Biochemist: The target is a PqqD family protein from Alphaproteobacteria: MIFPPETVFTRSPDPLTTEIDGDVVMMDLASSAYFNLDSIGAAIWARLETPTRFEDLCGELHARYDAPLDIIRRDVAALLADMLTHGLVRKEAT

The starting binder is a nanobody: QVQLQESGGGLVQAGGSLRLSCAASGNTFSTYRMGWYRQAPGKEREFVAAIFRVGYSIYADSVKGRFTISRDNAKNTVYLQMNSLKPEDTAVYYCASGLGEYWGQGTQVTVSS

Here is the predicted structure of the unmutated complex.
């Protein structure tokens, strides 16, 4: 799934988070699932501390990530969709 | 179409370790997410762990701290390092891509007490 470019994402306040050896480790208390973010995933999480448009996030990663923009959009959209499902991020009202 | 080839299963004593591998080939569009599932006799298939190409991993509570999923994007291969194995980890382990659109044949893991 691809989001409209203007879709704004931010971190959910609900998950418990900590850093271990440079990774971001998260737990959703409701599901008891554990999540690990490293590399680009950790960079995305850091950026979402502030509300961020989908297209701006992808563009920033494209400047840092040696991959075609189409691939970046697809991978980031898949990540965000999964994180929405687990309550790790939220979409802001437009 | 993607083909998934699992390897690394076998028989191991409780407390031991195994490393499973799953190589993906063909049209690898669905490998944005790769995961491991397992099915013990008489039970439903259950989620074990998944990893996204962009460095995001998810683990079931039952394997937390014992299993580590990783991937080598250049080889399009995902690994499951299984440590501190218990008899209840005995199952056929399946590799899957995407949200379960493609599955491997499964590899047997047997943990003896």
């Amino acid at each position: 799934m691809i989001f409209p470019p203007e879709t704004v994402f931010t971190r959910s306040p609900d998950p418990l988070t900590t850093e271990i050896d440079g990774d971001v480790v998260m737990m959703d208390l409701a599901s008891s699932a554990y999540f690990n973010l490293d590399s680009i995933g950790a960079a995305i999480w850091a950026r979402l501390e502030t509300p961020t448009r989908f297209e701006d996030l992808c563009g920033e990663l494209h400047a840092r990530y040696d991959a075609p923009l189409d691939i970046i959009r697809r991978d980031v959209a898949a990540l965000l969709a999964d994180m929405l499902t687990h309550g790790l991020v939220r979409k802001e009202a437009t | 179409q993607v083909q998934l080839q699992e390897s690394g299963g076998g028989l191991v004593q409780a407390g031991g370790s195994l490393r499973l591998s799953c190589a993906a080939s063909g049209n690898t569009f669905s490998t944005y997410r790769m995961g491991w599932y397992r099915q013990a006799p008489g039970k439903e298939r259950e989620f074990v762990a998944a990893i996204f190409r962009v460095g995001y991993s998810i683990y079931a509570d039952s394997v937390k701290g014992r299993f580590t999923i990783s991937r080598d994007n250049a080889k399009n291969t995902v690994y499951l390092q299984m440590n501190s194995l218990k008899p209840e980890d005995t199952a056929v382990y399946y590799c899957a891509s995407g949200l379960g659109e493609y599955w491997g044949q499964g590899t047997q893991v047997t943990v003896s007490s």

Where do they meet?

Structural biologist: Every structure and outcome here is predicted rather than measured. Numbering runs sequentially along each chain, without an antibody scheme. The nanobody's CDR2 makes backbone hydrogen bonds to target Tyr34, Asn36, Asp38 and Gly41, while its side chains reach a helix bearing target Asp75, Ala78, Leu79 and Asp82. CDR1 and the framework add further contacts. Each variant builds on the incumbent, the best design so far.

Biochemist: What do G55T, Y56L and S57N do together?

Structural biologist: They are predicted to destabilize the complex greatly. Binder Tyr56 originally sits among hydrophobic target residues, flanked by the backbone bonds of Gly55 and Ser57. The variant cannot be placed reliably, and no single replacement can take the blame.

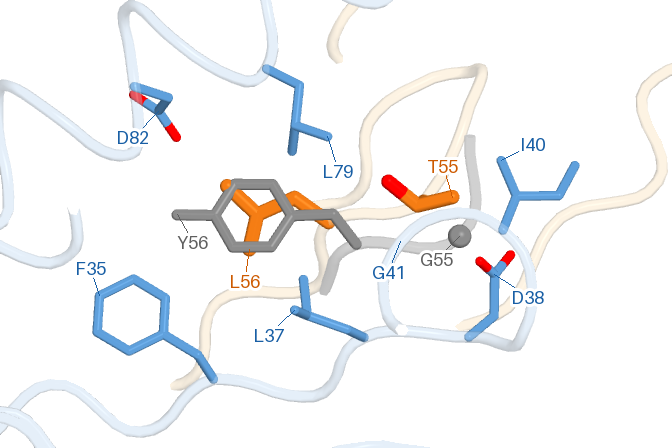
Y56L and G55T, with old side chains gray, new ones orange, and target residues including Phe35, Asp38 and Leu79 blue. In every panel, a dashed line is a polar contact in that particular model; the discussion ignores those that don't recur across predictions.

Biochemist: What about F52S?

Structural biologist: It is predicted to be severely damaging. Binder Phe52 rests against target Ala78, Leu79 and Asp82. Serine is probably too small to cover that surface, though its own position is uncertain.

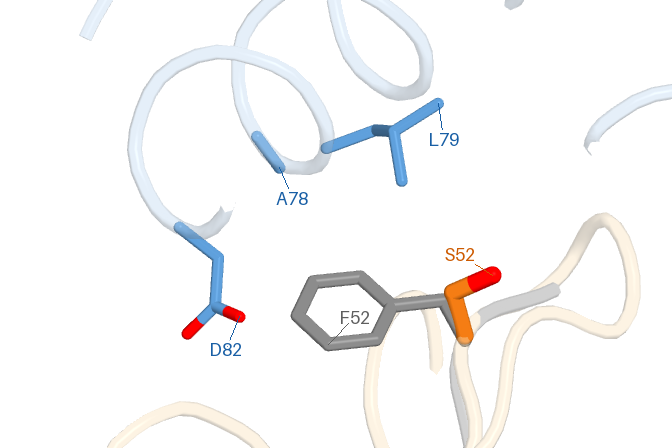
F52S laid onto the incumbent's pose, beside target Ala78, Leu79 and Asp82.

Biochemist: And Y56L alone?

Structural biologist: Strong destabilization is predicted, with no dependable binding geometry. Binder Tyr56 contacts target Phe35, Leu37, Leu79, Met83 and Leu88 and hydrogen-bonds to Asp82. Leucine remains hydrophobic, but lacks the ring and hydroxyl that apparently suit this pocket.

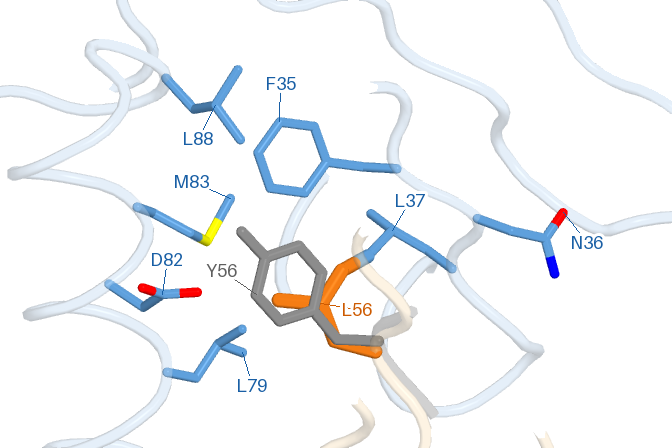
Y56L among target Phe35, Leu37, Leu79, Asp82 and Met83.

Biochemist: How does R53H fare?

Structural biologist: It is predicted to be very damaging. Binder Arg53 forms a salt bridge with target Asp75. The new contacts are unresolved, but histidine, shorter and mostly neutral, is unlikely to reproduce that pairing.

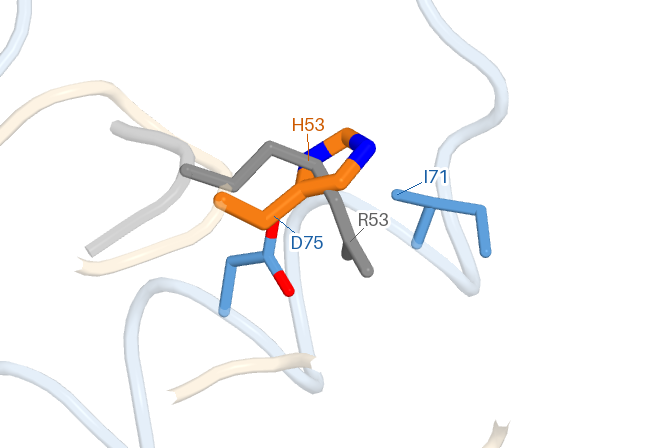
R53H near target Ile71 and Asp75.

Biochemist: What happens with Y56I?

Structural biologist: The complex is predicted to be much less stable, and its arrangement becomes unclear. Like leucine, isoleucine has no group to bond with target Asp82, suggesting that hydrophobicity alone cannot replace the tyrosine.

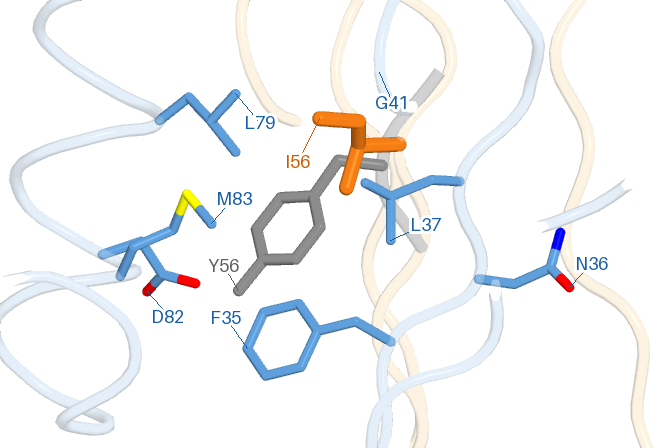
Y56I with target Phe35, Leu37, Leu79 and Asp82.

Biochemist: And G55R?

Structural biologist: It is predicted to be damaging, though less drastically. Binder Gly55 bonds backbone to backbone with target Asp38. A long side chain may hinder that close approach, but there is no trustworthy structure to confirm it.

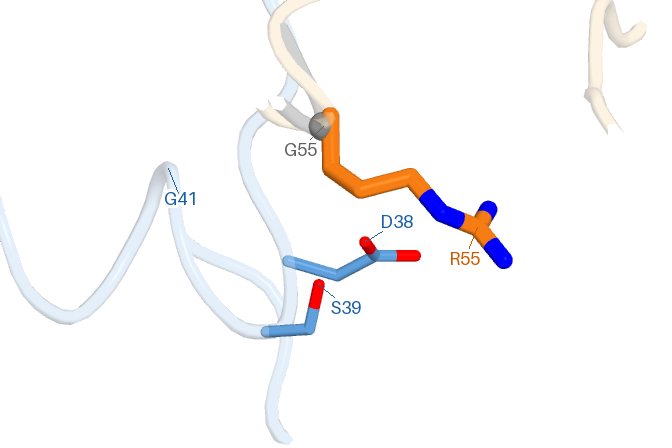
G55R beside target Asp38, Ser39 and Gly41.

Biochemist: What does S57A do?

Structural biologist: It is predicted to destabilize the complex sharply, leaving the docking uncertain. Binder Ser57 bonds to target Asn36 through its backbone, which alanine could also do, so the contacts don't explain this result.

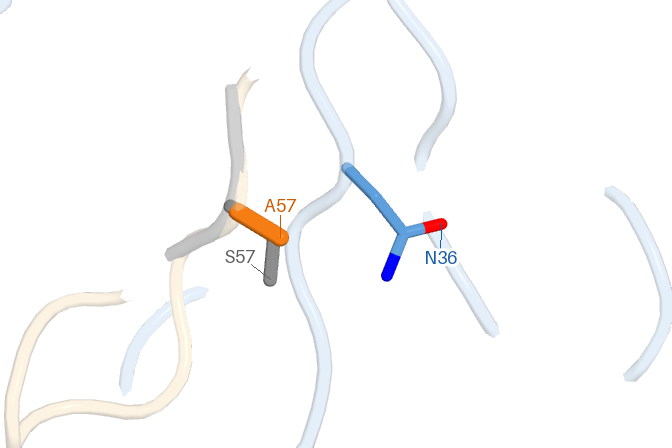
S57A superimposed on the incumbent's pose, next to target Asn36.

Biochemist: How about R53W?

Structural biologist: Destabilization is predicted. Tryptophan offers bulk without the positive charge that pairs with target Asp75. Losing that bridge is a plausible cause, although the ring's location is unsettled.

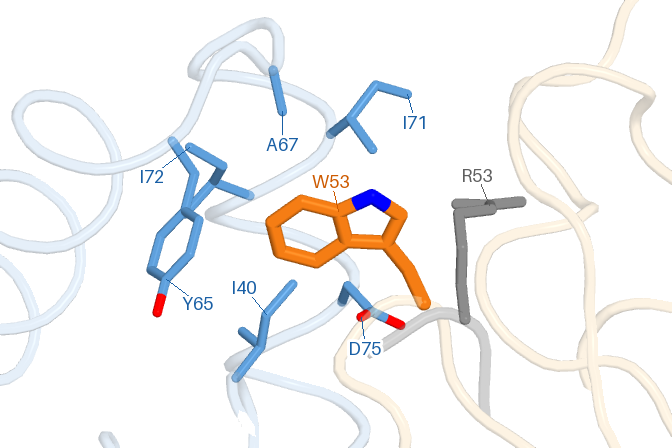
R53W with target Ile40, Tyr65, Ile71 and Asp75.

Biochemist: And R53V, G55L and Y56N combined?

Structural biologist: They are predicted to be highly damaging, and no credible complex emerges. The binder gives up its charge opposite target Asp75, its glycine beside Asp38 and its pocket-filling ring; any of these could matter.

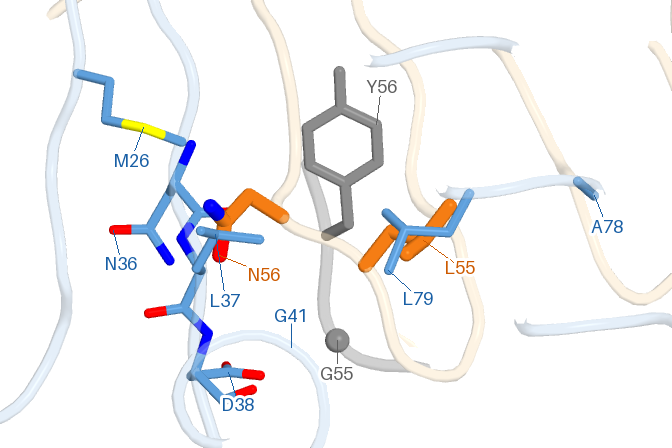
Y56N and G55L overlaid on the incumbent's pose, near target Leu37, Asp38 and Leu79.

Biochemist: What of F52M, R53I and Q at position 55, that is, G55Q?

Structural biologist: A large loss of stability is predicted. Aromatic contact with the target helix and the bridge to target Asp75 are presumably both lost, but the variant's placement is doubtful and the three effects cannot be separated.

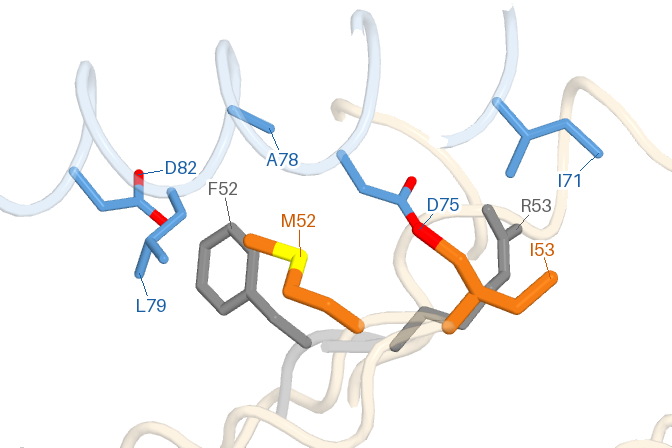
R53I and F52M facing target Asp75, Ala78, Leu79 and Asp82.

Biochemist: In CDR1, what does F29E do?

Structural biologist: It is predicted to be advantageous, and this variant becomes the incumbent. Binder Phe29 leans on target Arg74, whereas Glu29 only grazes it. A negative charge near arginine may help, but no salt bridge appears.

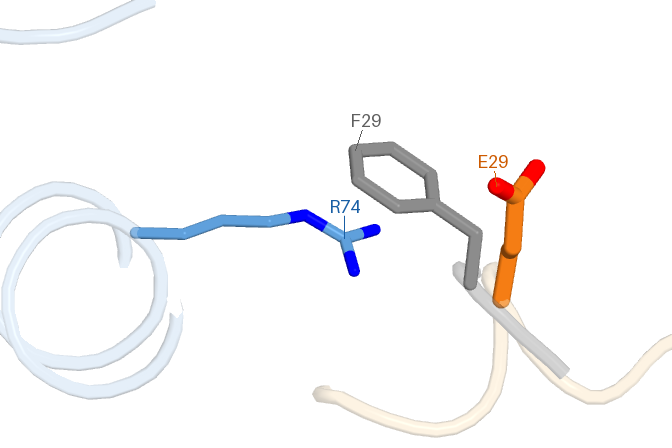
F29E beside target Arg74.

Biochemist: And Y32D?

Structural biologist: It is predicted to be severely damaging. Binder Tyr32 covers target Ala78. Aspartate cannot be located with confidence; it may both uncover that patch and repel nearby target Asp75.

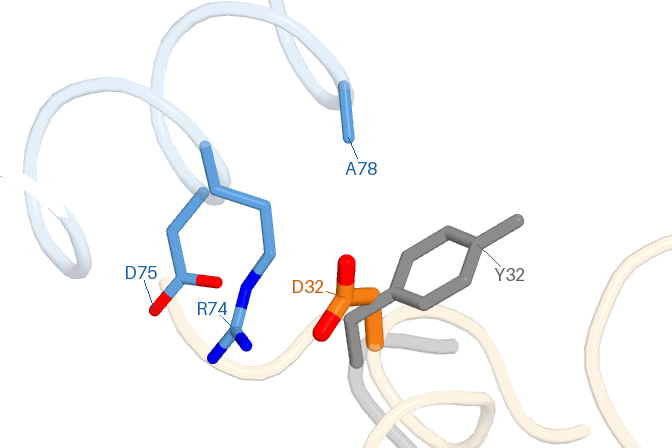
Y32D near target Arg74, Asp75 and Ala78.

Biochemist: What about F52Y, G55S and Y59M?

Structural biologist: Together they are predicted to destabilize the complex greatly. Binder Tyr52 gains a hydrogen bond to target Asp82 but loses contact with Leu79. Binder Ser55 adds a bond to target Asp38, while Met59 keeps the backbone bond to target Tyr34 without Tyr59's packing. Perhaps the added bonds cannot offset the lost nonpolar contact.

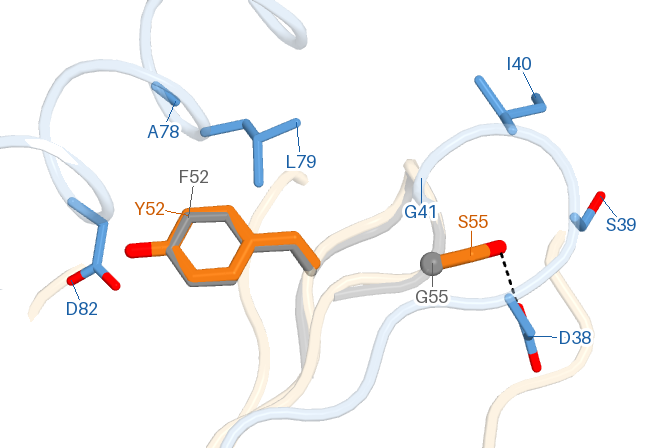
G55S and F52Y with target Asp38, Ala78, Leu79 and Asp82.

Biochemist: How does R53K compare?

Structural biologist: It is predicted to be damaging. Lysine keeps the charge yet scarcely reaches target Asp75, and the salt bridge disappears. Arginine's length and forked guanidinium group seem to matter too.

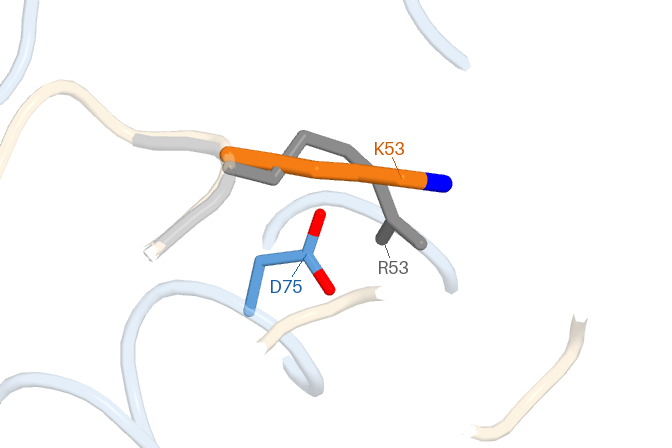
R53K opposite target Asp75.

Biochemist: And E29F, F52R and Y56R?

Structural biologist: Heavy destabilization is predicted, without a well-defined binding mode. Besides restoring binder Phe29, this puts charges where two rings meet target Leu79 and its neighbors. Burying them would probably be costly, even near target Asp82.

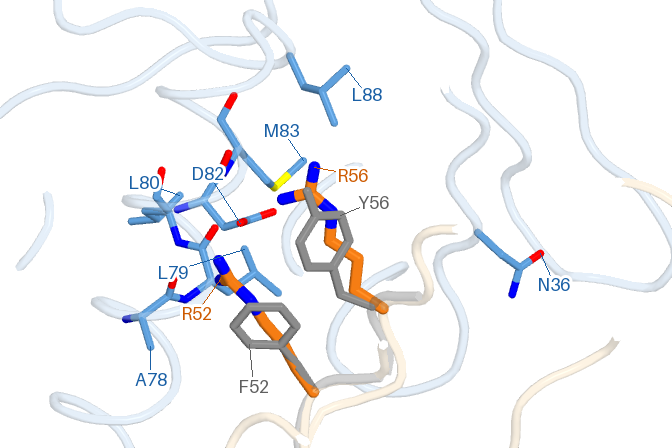
Y56R and F52R laid onto the incumbent's pose, near target Leu79, Asp82 and Met83.

Biochemist: What do F52Y, S57K and I58P give?

Structural biologist: They are predicted to stabilize the complex, and all three join Glu29 in the incumbent. Binder Tyr52 retains phenylalanine's contacts, this time including target Leu79. Binder Lys57 keeps the backbone bond to target Asn36, lies against that residue and adds a salt bridge to Asp38. Binder Pro58 touches target Phe35, as isoleucine does. The gain belongs to the combination.

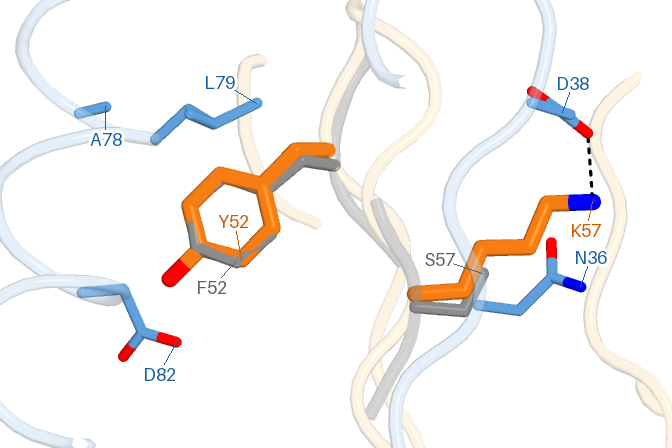
F52Y and S57K with target Asn36, Asp38, Leu79 and Asp82.

Biochemist: What happens with the reversal P58I?

Structural biologist: It is predicted to be very damaging, leaving no convincing interface, so binder Pro58 matters in this background. Both residues contact target Phe35 in earlier designs, so contacts alone don't explain it. Proline may hold the backbone in a suitable shape.

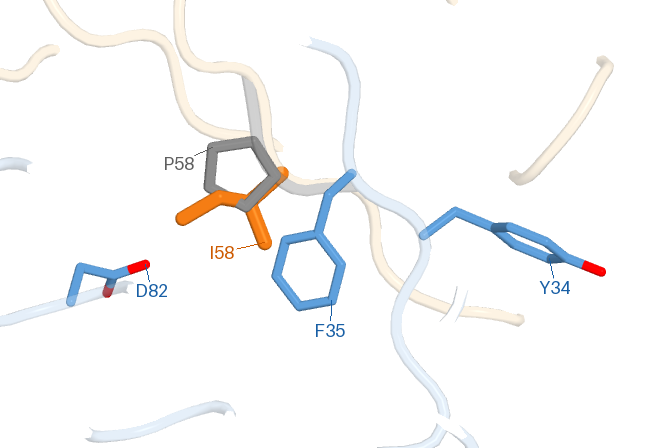
P58I near target Tyr34, Phe35 and Asp82.

Biochemist: And K57Q?

Structural biologist: It is predicted to be advantageous and is carried forward. Binder Gln57 preserves the backbone bond and packing with target Asn36, and trades lysine's salt bridge for hydrogen bonds to target Asn36 and Asp38. An amide, able to both donate and accept, may suit that pair better.

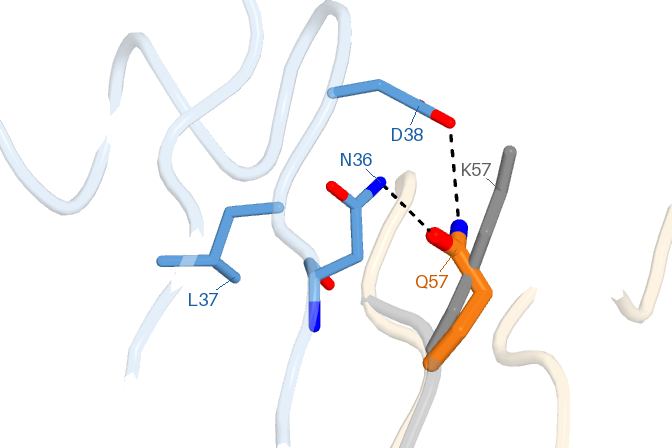
K57Q beside target Asn36, Leu37 and Asp38.

Biochemist: Which design is best overall?

Structural biologist: The one carrying F29E, F52Y, S57Q and I58P, predicted to form a far more stable complex than the starting nanobody: QVQLQESGGGLVQAGGSLRLSCAASGNTESTYRMGWYRQAPGKEREFVAAIYRVGYQPYADSVKGRFTISRDNAKNTVYLQMNSLKPEDTAVYYCASGLGEYWGQGTQVTVSS

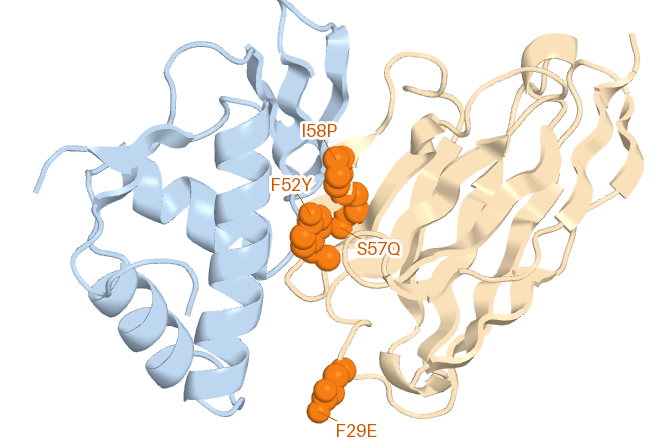
The whole final complex, with the target pale blue, the binder pale orange and side chains that differ from the start as orange spheres.

Biochemist: So what does this target want from a binder?

Structural biologist: The predictions favor a CDR2 whose backbone pairs with the target from Tyr34 to Gly41. On the binder, they favor Tyr56 filling the hydrophobic pocket and bonding to target Asp82, Arg53 bridging to target Asp75, and aromatic rings at 32 and 52 against the helix. Binder Val54 also sits in the interface, but is never varied.

They also favor glycine at binder position 55, glutamine at 57 with proline at 58, and glutamate over phenylalanine at the peripheral position 29. They argue against aliphatic substitutes for Tyr56, bulk at 55, small polar residues at 32 or 52, alanine at 57, and exchanging Arg53 even for lysine.